The target is a DUF3846 domain-containing protein from Micromonospora; DUF marks a domain of unknown function. The chain used here, which may be one domain of the full protein, is numbered from 1.

Target sequence: MTYLVIDPDGALHVRDRPPTLDAINAEVGDGGTDRVPLGVNARGFVNDVGHLAGLPRNVVGSLLLMCCGAAHQPYAGPVVVVGWDRHAWDGVEIRSLPPEVLEALRGLHTDIRTVVDGGVPRDRCDPLWVAQVREAAAFVAAADTPTITIRRGLPT

The site centers on a target strand, T147 to R152, with alternating small polar and greasy residues. I148 and I150 form an apolar stripe, which continues onto L52, A53 and V49. Around it lie acidic residues (D30, D34, D48, D144), two histidines (H51, H72), P146, and F139 on a nearby helix.

The binder is a 90-residue minibinder, also numbered from 1.

Starting sequence: DTLAILRRLRKSKKKIIPYPISLGRDDDGRLYFSFSIRVEADDEIFDINVKQYLPPYPSDSDDDDDFRRYFRRIFRSFLRRLLRFLRRRN

A model of the two together, with the target as the first chain:
């Protein structure tokens, strides 16, 4: 049973345990989870309010999610990636990552880290792709954190 | 403090009233998006206000309106996530 976690410092960890909703919640921390679509056979999970909870911005994790089709925005805290079975007859779609998907995601992570460090990946060397990742990294790094203020309102 | 209030509101029975995203400019001329949410929980009312400044313009594009529309979509995604957080585990 396998899933991935990308820490905010950019490190990738392979977890050898069942990808359950409880395991995902434990990885992303308090505040609930947001499901991020990554095509037909994987899903990402992040803390719904990670920026508010003071979780650090996850540049590498955000880039990985965005390369897999997620909305272009900064994500905060750990990024979890699990397998997904859209045909689950029991209504539970969360699965272990298939080995070929796991390998592809590890390769993508390596290539993203190379670009973030200022290099060009050996196998993923398309100049357009590299430029797009660099631009996205600058956007994720530069975007301001939302400011949230809560005030007690008066009854109507 | 802020997160603690949001966690308490999440667990409460509540009515959530979101308001449209608006564009503003501060005294220094910096543009920002903002939205407000009113939460009515038991006998209490809370007004949640979220503000985010637009990032520096990243390229030499022809149209500031395209940049603002793109960033507005991203900001709306944050609003959706915050609303989902407030509604989850009621």
């Amino acid at each position: 049973m396998t899933y991935l976690v990308i820490d905010p410092d950019g490190a990738l960890h392979v977890r050898d345990r069942p990808p359950t909703l409880d395991a995902i919640n434990a990885e992303v921390g308090d505040g609930g989870t947001d499901r991020v679509p990554l095509g037909v056979n994987a899903r990402g999970f992040v803390n719904d309010v990670g920026h508010l909870a003071g979780l650090p911005r996850n540049v590498v994790g955000s880039l990985l999610l965005m390369c897999c089709g997620a909305a272009h925005q900064p994500y905060a805290g750990p990024v979890v990636v699990v397998g997904w079975d859209r045909h689950a007859w029991d209504g539970v779609e969360i699965r272990s990552l298939p080995p070929e998907v796991l390998e592809a995601l590890r390769g993508l992570h390596t290539d993203i880290r190379t670009v973030v460090d200022g290099g060009v990946p050996r196998d993923r060397c398309d100049p357009l792709w590299v430029a797009q990742v660099r631009e996205a990294a600058a956007f994720v790094a530069a975007a301001d954190t939302p400011t949230i203020t809560i005030r007690r309102g008066l009854p109507t | 403090d802020t997160l603690a209030i949001l966690r308490r509101l999440r667990k409460s029975k509540k009515k959530i009233i979101p308001y449209p995203i608006s564009l503003g400019r501060d005294d220094d001329g910096r543009l920002y998006f903002s939205f407000s949410i009113r939460v009515e929980a038991d006998d209490e009312i809370f007004d949640i206000n979220v503000k985010q400044y637009l990032p520096p313009y990243p390229s030499d594009s022809d149209d500031d309106d395209d940049f603002r529309r793109y960033f507005r979509r991203i900001f709306r995604s944050f609003l959706r996530r915050l609303l989902r957080f407030l509604r989850r585990r009621n």

Three binder elements meet the target. Helix 1 lays T2, L3, I5 and L6 on the apolar stripe. Strand 4 pairs with the target strand through backbone hydrogen bonds from I45, D47, N49 and K51, while F46, I48 and V50 rest on I150 and I148. Helix 2 brings F71, I74 and F78 to F139, H72, Q73, P146 and I148, and its arginines to the acidic residues. Everything here, poses and rankings alike, is computed by a model and scored at the interface; nothing has been measured.

Trial 1 joins three mutations, R10N/D47F/Q52I. In helix 1, R10 only grazes G31 and G32. In strand 4, D47 pairs backbone to backbone with R151, and the side chain of Q52 hydrogen-bonds to the backbone of D144 and rests on P146. The triple is inferior by the score, and the working design stays as it is. The model doesn't settle on a pose, so no new contacts can be read. One possible factor is that isoleucine at 52 cannot make glutamine's side-chain hydrogen bond, but the three changes can't be separated.

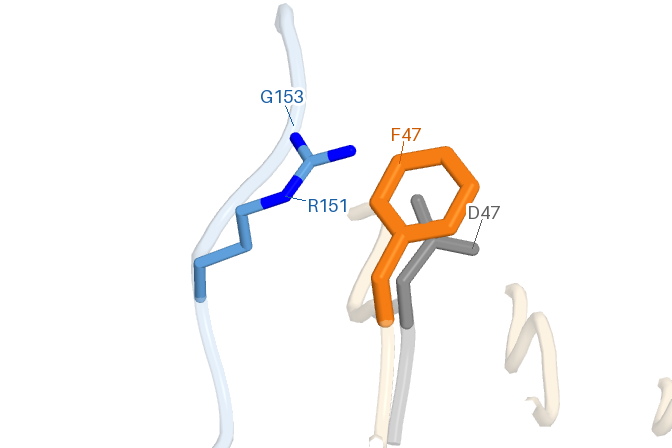
D47F in the binder beside target residues R151 and G153, with the old side chain gray, the new one orange and the target blue. Here and below, any dashes link polar atoms that lie close in one sampled model; only those that persist from model to model count as bonds in the text.

Trial 2 is K51R, in strand 4. K51 meets T147 through a backbone-to-backbone hydrogen bond, and its side chain has no listed contact. The mutation is level with the working design by the score and is not carried forward. R51 keeps the same backbone bond. Swapping one positive side chain for another probably matters little where neither engages the target.

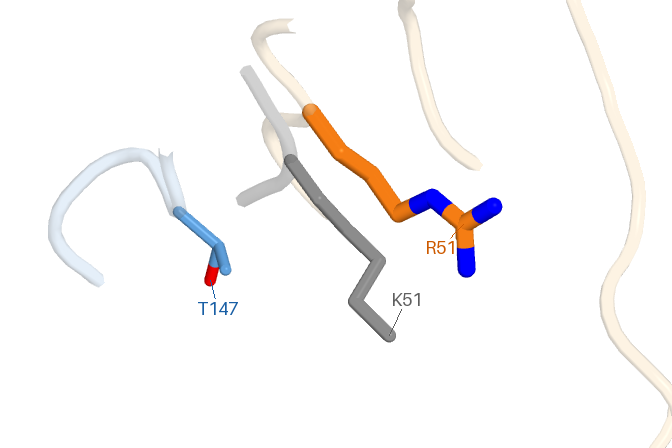
K51R in the binder, with target residue T147.

Trial 3 is I74W, in helix 2, where I74 packs against H72 and Q73. The mutation is superior by the score, and W74 enters the working design. The new side chain reaches H51, Q73, P74 and P146, and hydrogen-bonds to the backbone of D144. Nearby, F75 gains contact with P146, while R30 loses its salt bridge with D144. The likely reason is size: a large aromatic side chain covers more of this mixed surface than isoleucine can, and it can also hydrogen-bond.

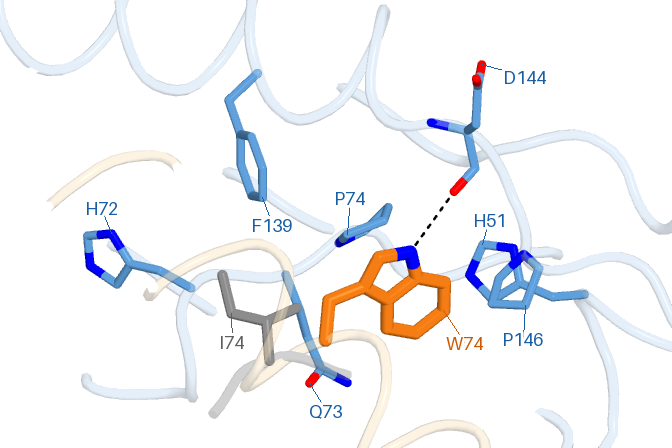
I74W in the binder, with target residues H51, H72, Q73, P74, F139, D144 and P146.

Trial 4 is F71W, one turn before W74 in helix 2. F71 packs on F139 and A143. The mutation is a tie by the score, so F71 stays. W71 keeps A143 but gives up F139, and L3 loses its contact with L52. Both side chains are large and aromatic, which may be why the exchange costs so little.

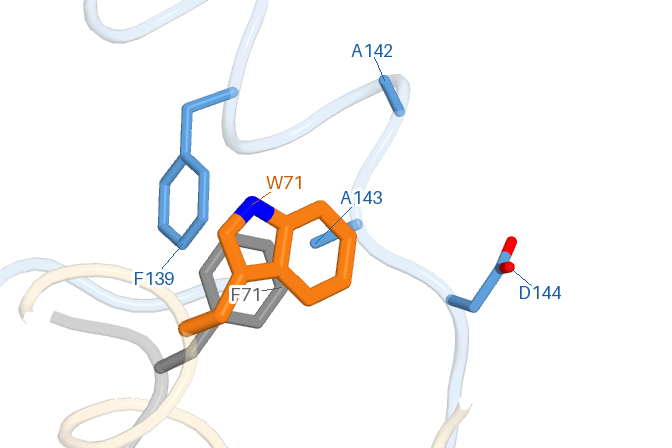
F71W in the binder, with target residues F139, A142, A143 and D144.

Trial 5 is Y53A, near the end of strand 4, where Y53 has only a marginal contact with D144. By the score the mutation makes no real difference, and the working design is unchanged. A53 has the same marginal contact. A side chain that does so little at the interface can probably be trimmed without much predicted cost.

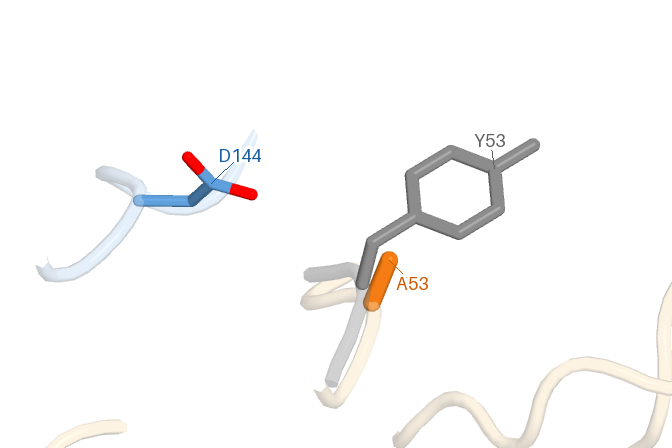
Y53A in the binder, with target residue D144.

Trial 6 joins R8E/D43G/R81N. R8, in helix 1, and D43, in the loop before strand 4, have no steady contact with the target. R81, in helix 2, forms a salt bridge with D34. The triple is superior by the score, and all three mutations enter the working design. N81 now hydrogen-bonds to D34, G43 comes just within reach of P155, and E8 still touches nothing steadily. Elsewhere, R84 loses a salt bridge with D48 and I45 its packing on G153. The contacts don't show where the gain comes from, and no single mutation can claim it.

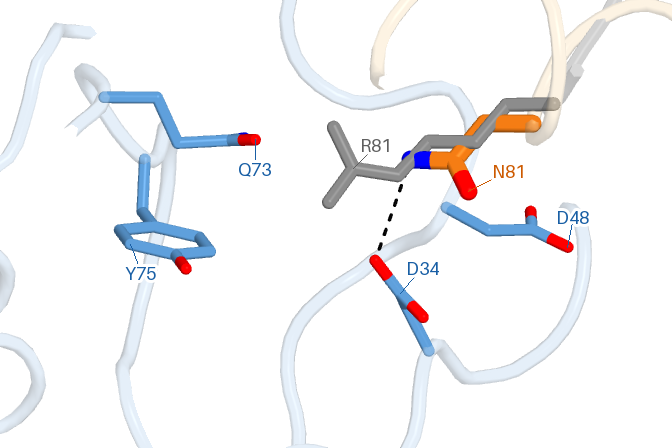
R81N in the binder, with target residues D34, D48, Q73 and Y75.

Trial 7 joins L6W/E8Q/F78K. In helix 1, L6 packs on I150 and E8 has no steady contact. In helix 2, F78 sits against L52, P146 and I148. The triple is far inferior by the score, and the working design stands. The predicted pose is too uncertain to yield contacts. Lysine at 78 would set a positive charge against a largely apolar patch, a plausible contributor, though the trial doesn't isolate it.

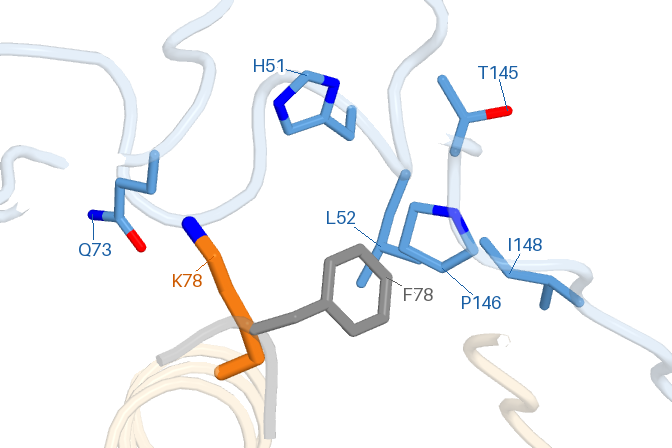
F78K in the binder, with target residues H51, L52, Q73, T145, P146 and I148.

Trial 8 is K51L, returning to strand 4, where K51 is bonded to T147 through its backbone alone. The mutation is on a par with the working design by the score and is not adopted. L51 keeps a backbone-to-backbone bond with T147, and R10 picks up a salt bridge with D48. As the side chain at 51 has no contact of its own, losing its charge probably matters little.

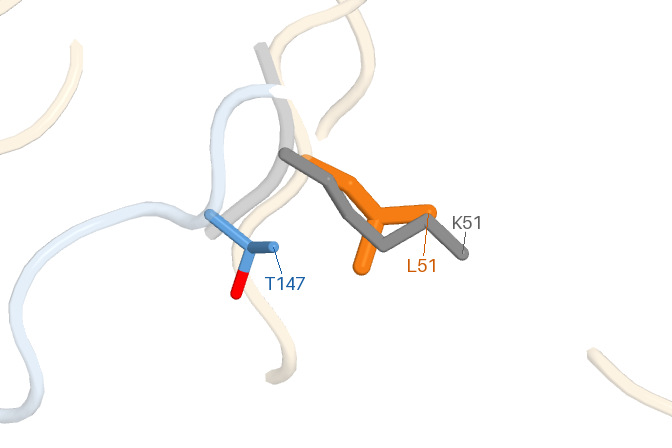
K51L in the binder, with target residue T147.

Trial 9 is I5V, in helix 1, where I5 packs on I150. It scores about the same as the working design, which keeps I5. V5 still packs on I150. Valine is slightly smaller but just as apolar, so it likely suits this greasy contact nearly as well.

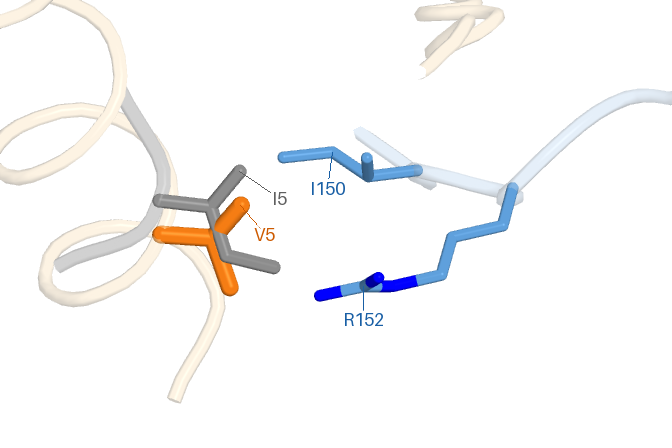
I5V in the binder, with target residues I150 and R152.

Trial 10 joins G43S/E44Q/N49Y. G43 lightly touches P155, E44 forms a salt bridge with R152, and N49, in mid-strand, pairs backbone to backbone with T149. The triple is indistinguishable from the working design by the score, and none of it is kept. S43 and Q44 have no steady contact, while Y49 retains the backbone pairing. Glutamine carries no charge, so the salt bridge goes; its loss is either cheap here or offset by the other changes.

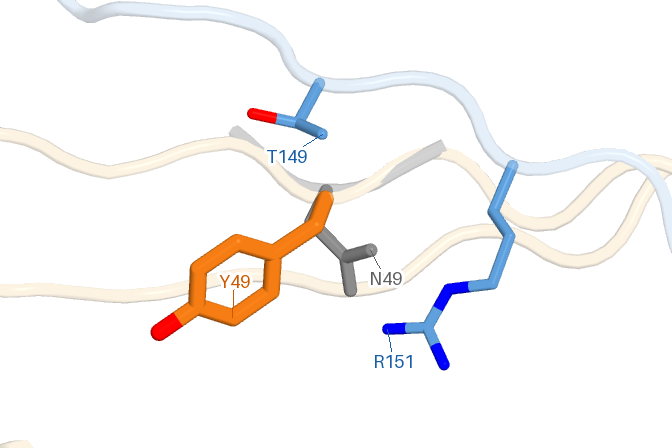
N49Y in the binder, with target residues T149 and R151.

Trial 11 is N49L, which tests that mid-strand position alone. N49 meets T149 through the backbone. The mutation leaves the score essentially where it was, and N49 remains. L49 makes the same backbone bond, which does not depend on side-chain polarity, probably explaining the tolerance.

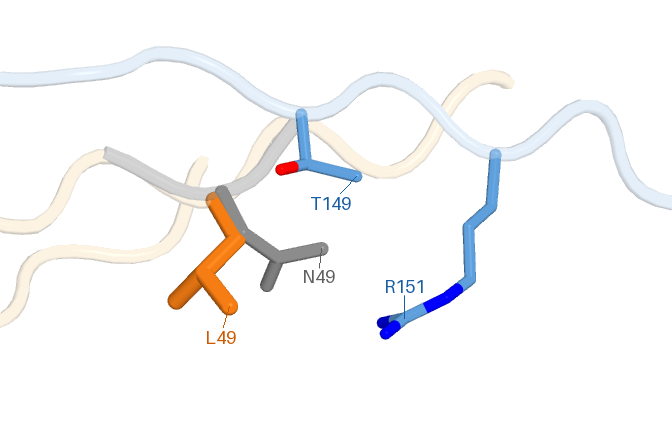
N49L in the binder, with target residues T149 and R151.

Trial 12 is L3F, in helix 1, where L3 packs on L52 and A53. The mutation is superior by the score, and F3 joins the working design. F3 holds both contacts and adds V49. In helix 2, N81 now packs on D48 and hydrogen-bonds to its backbone, and R84 regains a salt bridge with D48; R7 loses its salt bridge with D30. The larger apolar side chain probably fills this greasy corner better.

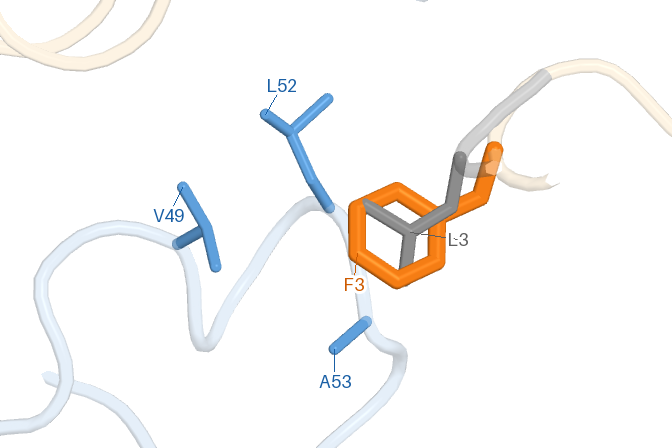
L3F in the binder, with target residues V49, L52 and A53.

Trial 13 is R80N, in helix 2, where R80 forms a salt bridge with D34. The mutation is inferior by the score, and R80 stays. N80 has no steady contact with the target. Asparagine is shorter and uncharged, so it cannot replace the salt bridge, which is the likely cost.

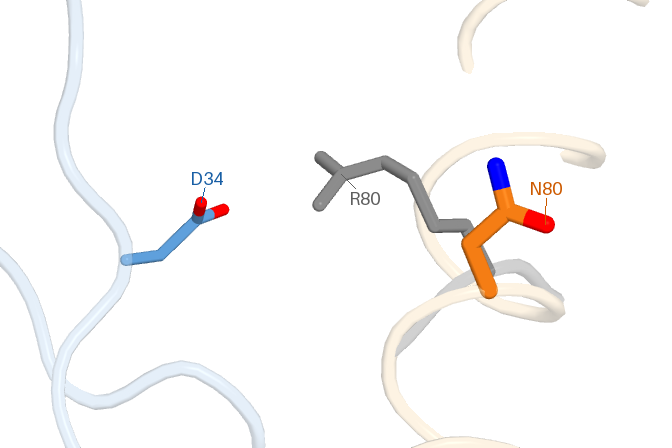
R80N in the binder, with target residue D34.

Trial 14 is F71H, at the helix 2 position that packs on F139 and A143. The mutation matches the working design by the score and is not carried forward. H71 keeps F139 but loses A143, while neighboring Y70 gains packing on F139 and a hydrogen bond to H72. Histidine is smaller and more polar but still aromatic, and the neighbor's new contacts may make up for what it loses.

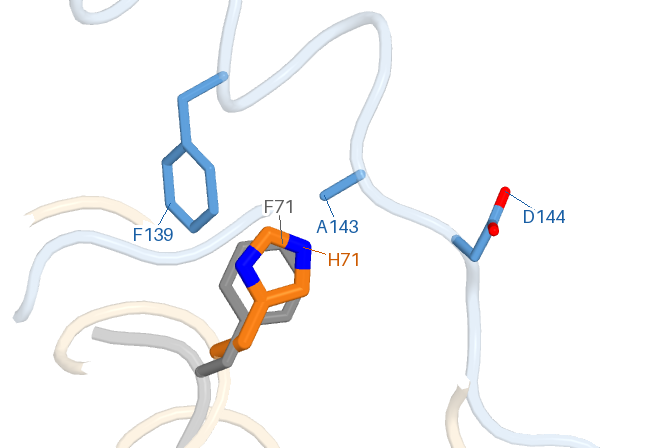
F71H in the binder, with target residues F139, A143 and D144.

Trial 15 is N81Q, in helix 2. N81 hydrogen-bonds to D34 and to the backbone of D48, and packs on D48. The mutation is inferior by the score, so N81 remains. Q81 packs on D48 and V49 but makes neither hydrogen bond, and R30 loses its salt bridge with D144. The two side chains share the same chemistry and differ in length, so the longer one probably fits this spot less well.

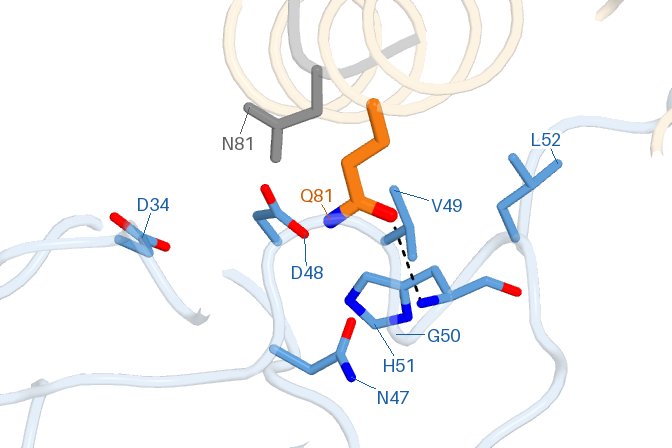
N81Q in the binder, with target residues D34, N47, D48, V49, G50, H51 and L52.

Trial 16 joins D1S/T2V/P58I. D1, at the start of the chain, and P58, in a loop, have no steady contact, while T2 packs on I148 and I150. The triple is inferior by the score, and the working design is unchanged. V2 keeps both isoleucine contacts, and S1 and I58 still touch nothing steadily. Away from the mutations, R30 loses its salt bridge with D144 and W74 its packing on D144 and T145. Nothing at the three positions themselves explains the drop.

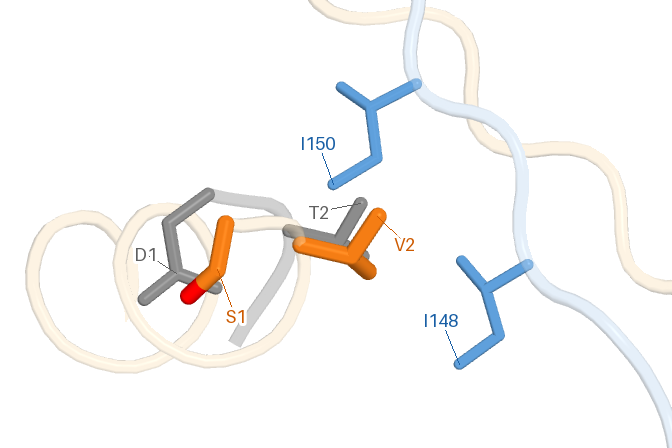
D1S and T2V in the binder, with target residues I148 and I150.

Trial 17 is Y70N, in helix 2, where Y70 packs on H72. The mutation is inferior by the score, and Y70 stays. N70 only brushes H72 and F139, and R30 again loses its salt bridge with D144. Asparagine is small and has no aromatic ring, so it probably cannot replace the packing on the histidine.

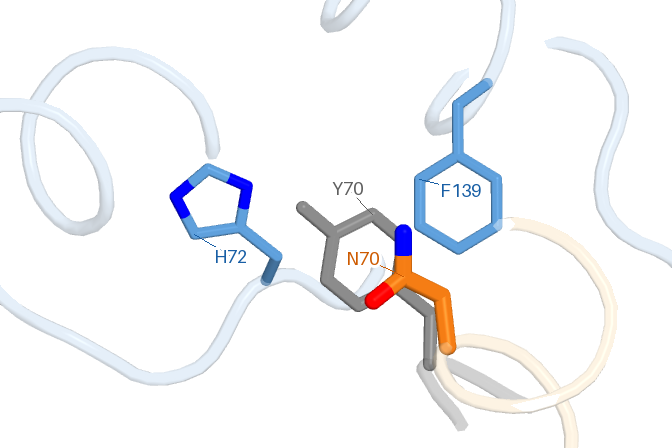
Y70N in the binder, with target residues H72 and F139.

Trial 18 joins E44R/I48E/Y53I, all in strand 4. E44 and Y53 lightly touch R152 and D144, while I48 packs on I150. The triple is far inferior by the score and is set aside. No dependable pose emerges, so the new contacts are unknown. Glutamate at 48 would put a negative charge against greasy I150, and arginine at 44 would face another arginine; either could contribute, but the trial can't say which.

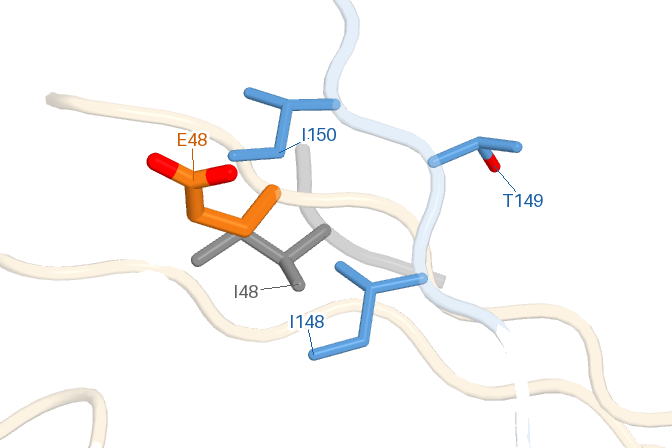
I48E laid onto the earlier design's pose, with target residues I148, T149 and I150.

The best design overall is therefore the one formed in trial 12, carrying L3F/R8E/D43G/I74W/R81N relative to the start. It is far superior to the starting design by the score, and its interface is predicted with confidence.

Final sequence: DTFAILRELRKSKKKIIPYPISLGRDDDGRLYFSFSIRVEADGEIFDINVKQYLPPYPSDSDDDDDFRRYFRRWFRSFLRNLLRFLRRRN

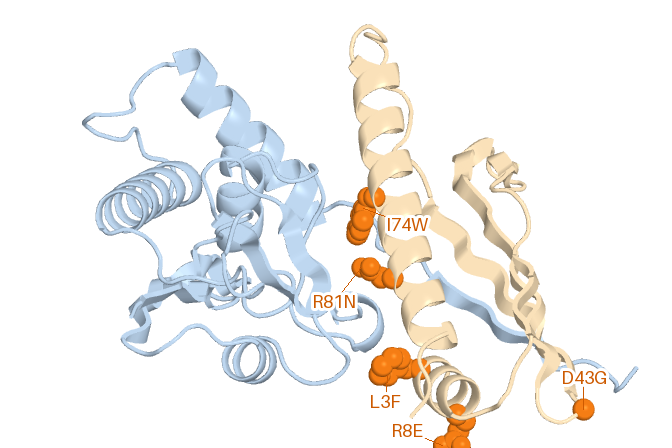
The whole final complex, with the target pale blue, the binder pale orange and the side chains that differ from the start shown as orange spheres.

What this target wants, as far as the predictions go, is a greasy core, a paired strand and a few well-placed polar contacts. On helix 1, they favor apolar side chains over I148, I150, L52 and A53: phenylalanine is better than leucine at 3, and isoleucine and valine do equally well at 5. On helix 2, tryptophan at 74 is the clearest single gain there, covering the surface around H51, Q73, P74 and P146. Position 70 favors tyrosine over asparagine against H72, and position 71 accepts phenylalanine, tryptophan or histidine.

Toward the acidic residues, the predictions favor arginine at 80, facing D34, and asparagine rather than glutamine at 81, near D34 and D48. Whether asparagine beats the original arginine at 81 is unsettled, since that change came with two others.

Strand 4 works largely through its backbone. Side chains at 49 and 51 can vary widely, and 53 tolerates alanine, so these positions are free for other needs, such as solubility. Avoid trading Y70 or R80 for asparagine. Be wary of charge at 48 and 78, which face greasy residues, and of replacing D47 or Q52 with apolar side chains; those warnings come from combined mutations and are worth testing one at a time.